# Varying a minibinder against a bacterial Trm112 family protein

The starting design is a 91-residue minibinder that lays its second and third helices against a bacterial Trm112 family protein.

Target sequence: MINEELLNIIVCPETKQDLVIAESNIVEKINTLIENGELLNRSKQKVTEKIDGGLIQKDDRKYLYPIRDEIPILLIDESIALEGVL

Starting design: SNALKKKLIKALKEDIEELINLVKEFKKADGEEQKEVARKIRRVILKIIMIIAALMKNDLAGDADTQKLIRRAARNLIKAMRAIRAAEAAQ

Binder helix 2 covers the target's hydrophobic L6, I9, I10 and P13. Helix 3 rests on target I71, I73 and L75, and its arginines pair with target E49, D69, E70, D77 and E78. Nothing was assayed: all structures and effects on binding are a model's predictions.

Each step makes replacements in the working design, the best binder so far.

## Step 1: L77F/I78L

In binder helix 3, L77 touches target I71, and I78 touches target I71 and I73. Where does L77F/I78L land relative to the working design?

Prediction: Far below it. The model cannot place the variant reliably. Phenylalanine may crowd target I71, but either replacement could be responsible.

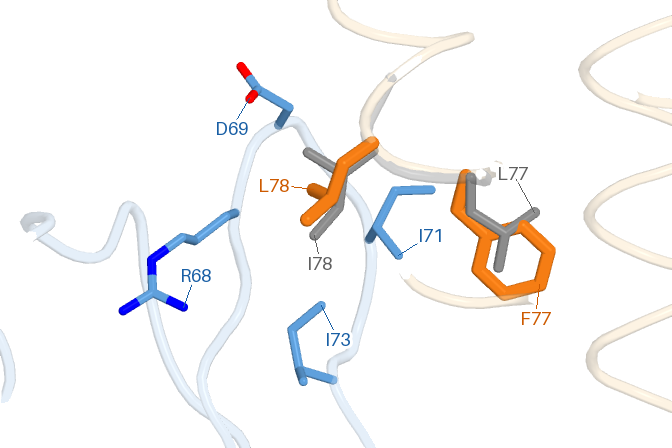
L77F/I78L near target R68, D69, I71 and I73, with old side chains gray, new ones orange and target residues blue. Each close-up shows one of several predicted models, with close polar atoms joined by dashes; some don't hold up in repeat predictions, and the text doesn't count them.

## Step 2: K57V/R85A

Binder K57, in helix 2, hydrogen-bonds to the target backbone at N8 and I9. Binder R85, in helix 3, pairs with target D69 and E70. Is K57V/R85A predicted to strengthen or weaken binding?

Prediction: To weaken it greatly. No dependable arrangement emerges, perhaps because both helices lose polar anchors at once.

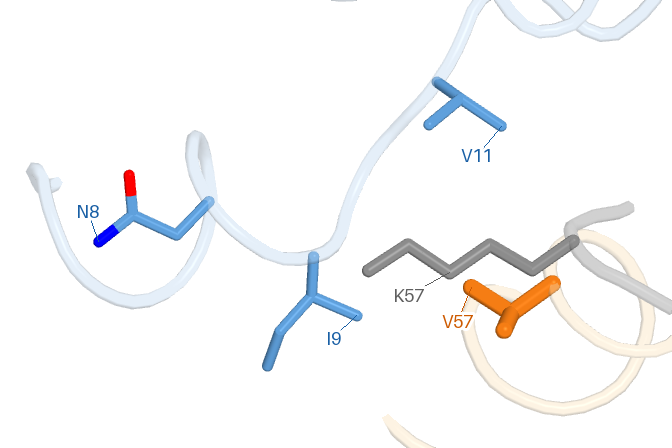
K57V beside target N8, I9 and V11.

## Step 3: I49D/I78R

Binder I49, in helix 2, rests on target L6 and P72, and binder I78 on target I71 and I73. Is binding expected to improve with I49D/I78R?

Prediction: Yes, and both replacements are carried forward. Binder D49 keeps the same neighbors. Binder R78 keeps the isoleucine contacts and adds salt bridges to target E49 and D69, despite lying near the target's positive R68. Arginine plausibly suits this boundary between hydrophobic and acidic surface, though the two effects cannot be separated.

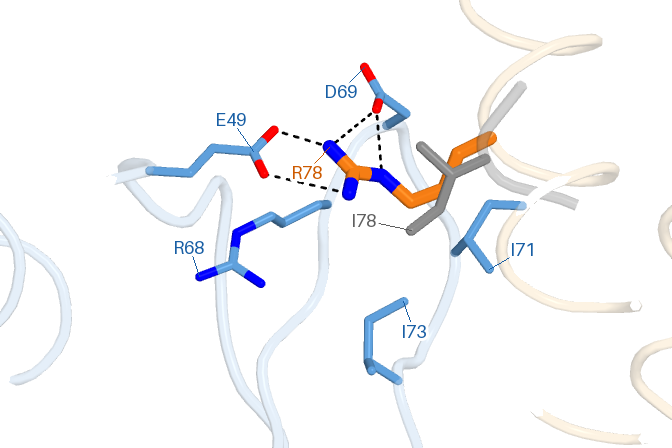
I78R among target E49, R68, D69, I71 and I73.

## Step 4: M81D

Binder M81, in helix 3, lies against target D69 and E70. Claim: the M81D variant and the working design have about equal predicted binding. True or false?

Prediction: False; the variant is far worse and has no convincing placement. The added negative charge probably repels the two target acids.

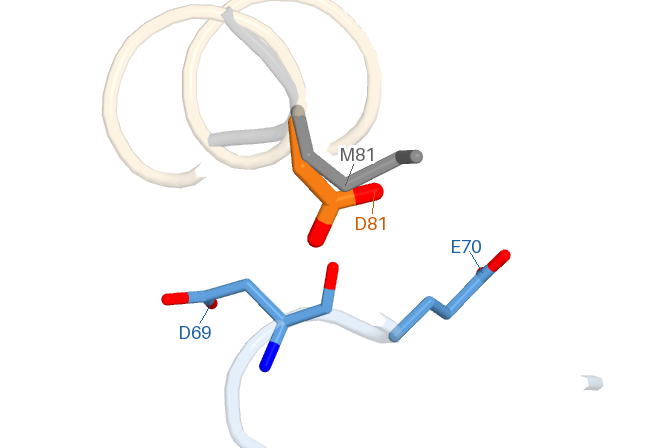
M81D, laid onto the earlier design's pose, beside target D69 and E70.

## Step 5: D49A/R78K

Binder D49 touches target L6 and P72, while binder R78 bridges target E49 and D69. Where does D49A/R78K land relative to the working design?

Prediction: Far below it, with its position on the target uncertain. Lysine may fail to reproduce arginine's broad hydrogen bonding, alanine may be too small, or both.

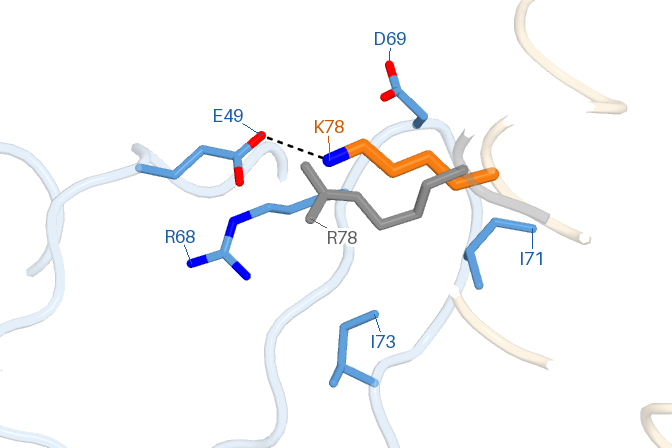
R78K among target E49, R68, D69, I71 and I73.

## Step 6: L46K/R78E

Binder L46, in helix 2, touches target N3, and binder R78 pairs with target E49 and D69. Is L46K/R78E predicted to strengthen or weaken binding?

Prediction: To weaken it greatly. Binder K46 gains a salt bridge to target E5, but binder E78 keeps only the contact with target I73. Reversing the charge beside the target's acids is the likelier cause, although it is not isolated.

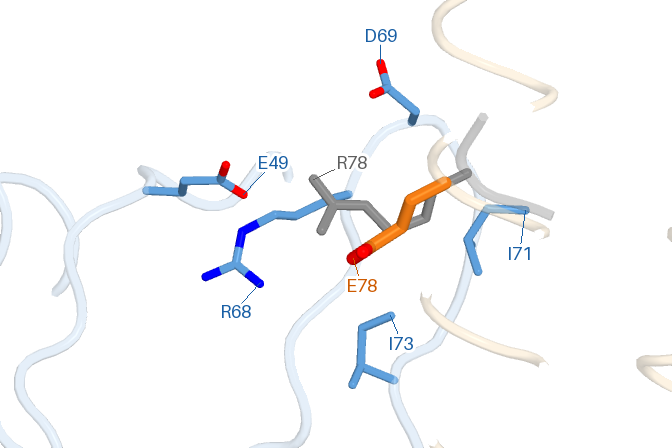
R78E among target E49, R68, D69, I71 and I73.

## Step 7: D49N/R71L

Binder D49 touches target L6 and P72. Binder R71, in helix 3, lies on target L75 and pairs with target E78. Does D49N/R71L improve modelled binding?

Prediction: No, it is far worse. Binder N49 loses target P72, and binder L71 keeps target L75 but cannot form a salt bridge. Either change could matter.

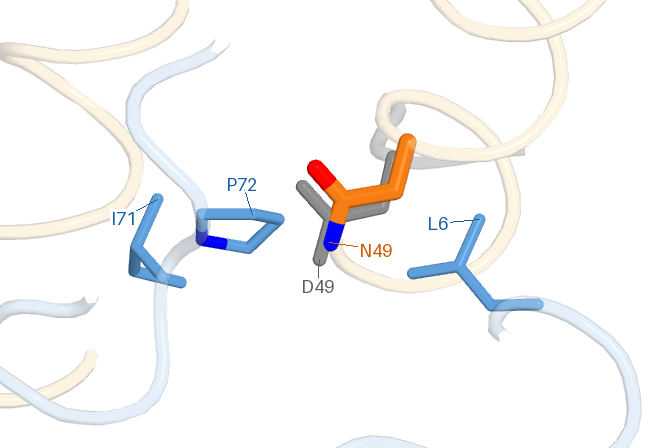
D49N beside target L6, I71 and P72.

## Step 8: D49T/I70R

Binder D49 sits against target L6 and P72, while binder I70, in helix 3, only grazes target L75. Claim: D49T/I70R leaves predicted binding about the same. True or false?

Prediction: False; it is far worse. No trustworthy complex results, so there are no contacts to explain the loss.

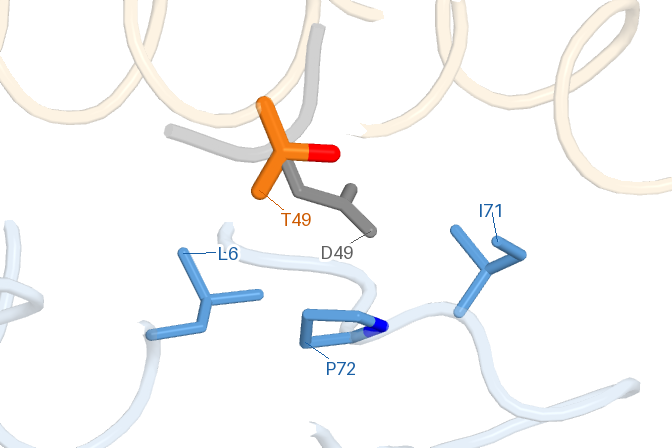
D49T beside target L6, I71 and P72.

## Step 9: M50F

Binder M50, in helix 2, covers target E5, L6 and I9. Where does M50F land relative to the working design?

Prediction: On par, so methionine stays. Phenylalanine covers the same residues, suggesting that either large hydrophobic side chain serves.

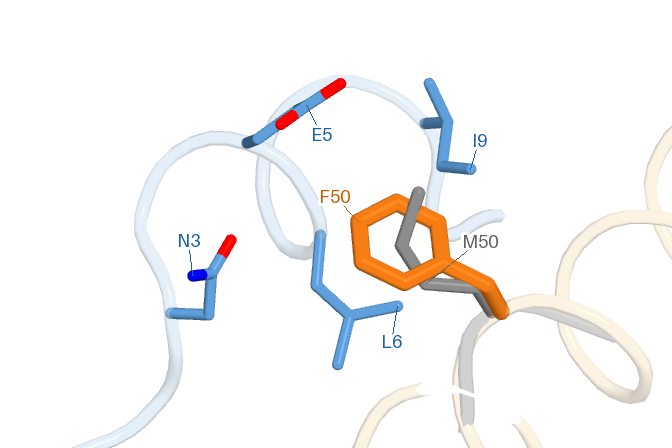
M50F against target N3, E5, L6 and I9.

## Step 10: L46I

Binder L46 rests against target N3. Is L46I predicted to strengthen or weaken binding?

Prediction: To weaken it. Isoleucine hardly reaches target N3, binder R42 loses its salt bridge to target E70, and binder A53 loses target I10. Branching nearer the backbone may shift how helix 2 sits.

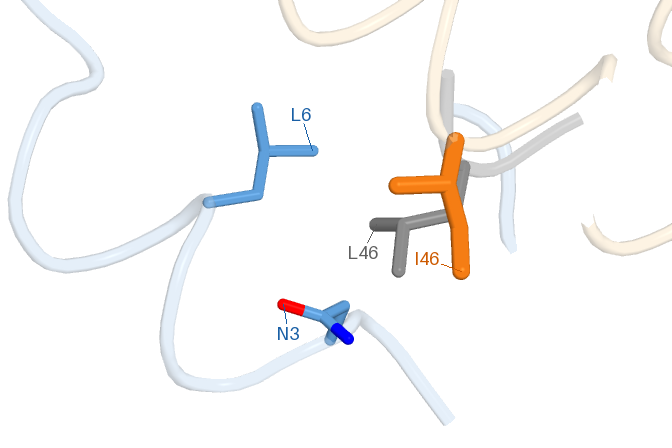
L46I near target N3 and L6.

## Step 11: L77A

Binder L77 touches target I71. Is the binder expected to bind better with L77A?

Prediction: Yes, and L77A is kept. Alanine still touches target I71, which binder M81 now reaches too, and binder R78 shifts its packing from target I73 to target D69. A smaller side chain may let helix 3 settle better, consistent with the crowding suspected in step 1.

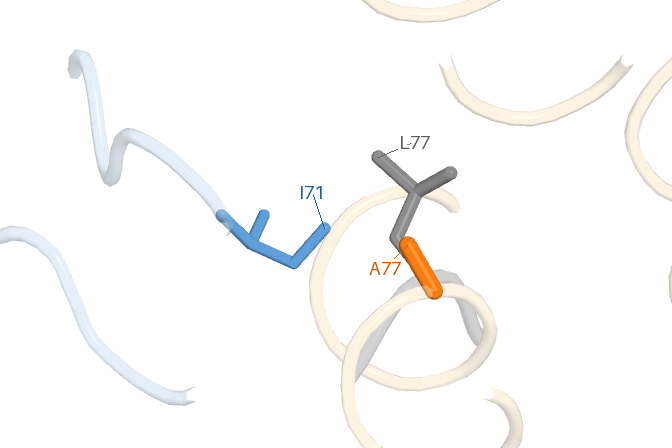
L77A beside target I71.

## Step 12: R78Y

Binder R78 lies along target R68, D69 and I71 and forms salt bridges with target E49 and D69. Claim: the R78Y variant matches the working design in predicted binding. True or false?

Prediction: False; it is far worse and cannot be positioned with confidence. This single replacement shows that the arginine matters, probably through its reach and charge pairing.

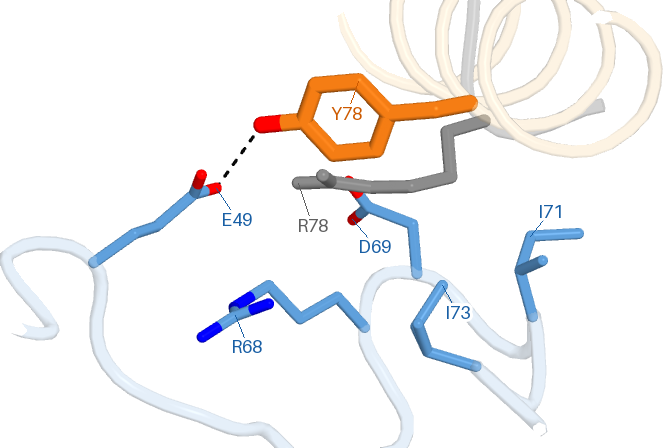
R78Y among target E49, R68, D69, I71 and I73.

## Step 13: D49Q

Binder D49 contacts target L6 and P72. Where does D49Q land relative to the working design?

Prediction: On par, so aspartate stays. Glutamine keeps target L6 and loses target P72. Neither that proline contact nor a negative charge seems essential here.

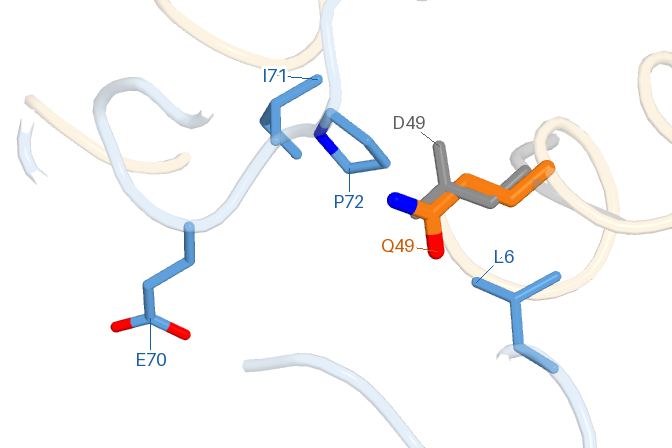
D49Q near target L6, E70, I71 and P72.

## Step 14: R71K

Binder R71 lies on target L75 and now pairs with both target D77 and E78. Is R71K predicted to strengthen or weaken binding?

Prediction: Neither; it stays about the same, and arginine remains. Lysine keeps the packing without the salt bridges. Given step 7, a positive charge near these acids may matter more than exact pairing.

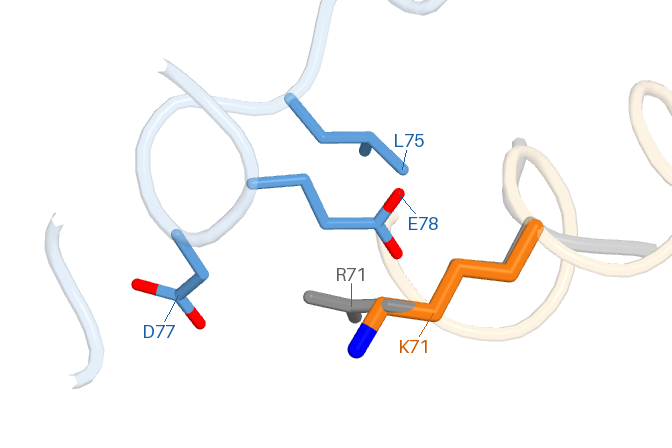
R71K beside target L75, D77 and E78.

## Step 15: A74Y

Binder A74, in helix 3, only brushes target I71 and I73. Does A74Y improve computed binding?

Prediction: Yes, and it joins the working design. Tyrosine nestles against target I71, P72, I73 and L75 and hydrogen-bonds to the target backbone at P72 and L74. The ring appears to fill unused space while adding polar anchoring, outweighing packing lost at binder D59, I70 and M81.

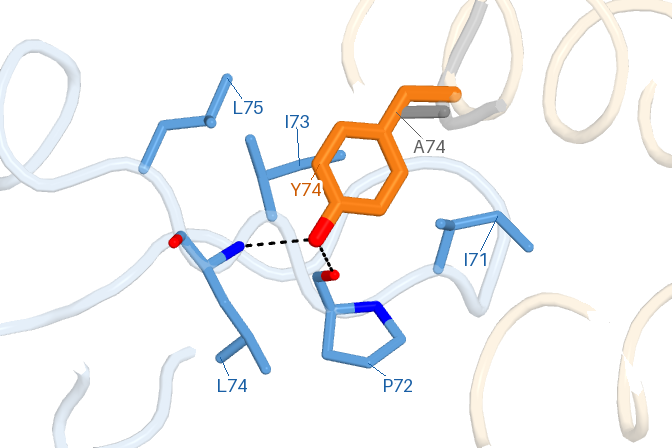
A74Y against target I71, P72, I73, L74 and L75.

## Step 16: R85H

Binder R85 forms a salt bridge with target E70. Claim: R85H leaves predicted binding about the same. True or false?

Prediction: True, so arginine stays. Histidine touches target E70 and hydrogen-bonds to it, apparently an adequate substitute.

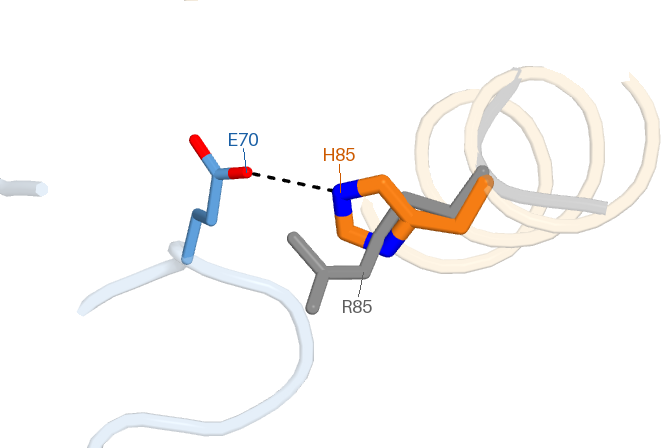
R85H beside target E70.

## Step 17: Q67F

Binder Q67, in helix 3, scarcely reaches target L75. Where does Q67F land relative to the working design?

Prediction: On par, so glutamine stays. Phenylalanine rests on target L75, while binder R71 loses its salt bridge to target D77. Extra packing here seems to bring little net benefit.

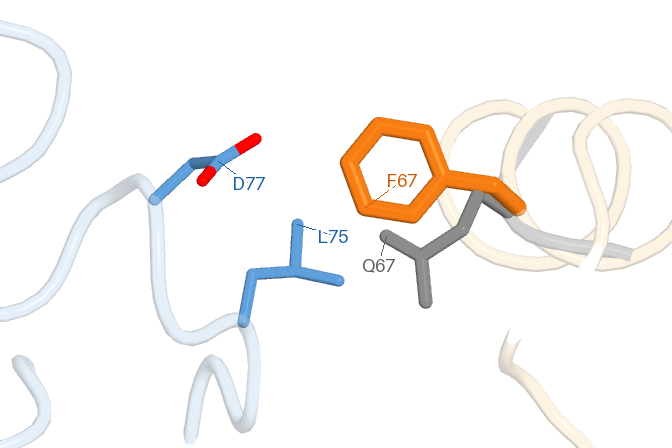
Q67F near target L75 and D77.

## What this target wants

The best design carries I49D/A74Y/L77A/I78R. It is predicted to bind far better than the start, and its interface is modelled with confidence.

Final design: SNALKKKLIKALKEDIEELINLVKEFKKADGEEQKEVARKIRRVILKIDMIIAALMKNDLAGDADTQKLIRRAYRNARKAMRAIRAAEAAQ

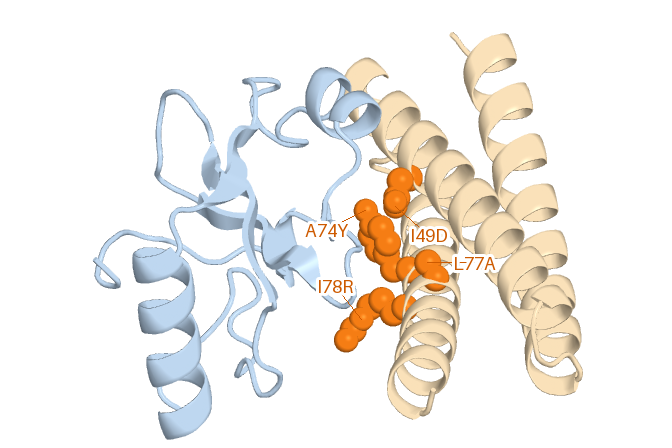
The final complex, with the target pale blue, the binder pale orange and side chains that differ from the start as orange spheres.

The predictions favor a binder whose helix 3 fits closely along the target loop from D69 to L75. That means tyrosine at binder position 74 for packing and backbone hydrogen bonds, a small residue at 77, and arginine at 78 to reach target E49 and D69. Nearby, binder position 71 accepts arginine or lysine, and 85 accepts arginine or histidine.

On binder helix 2, the predictions favor leucine over isoleucine at 46, aspartate or glutamine at 49, and a large hydrophobic side chain at 50. They argue against an acid at binder position 81 and against giving up binder R78: every variant that replaces this arginine, alone or with another change, is predicted to bind far worse.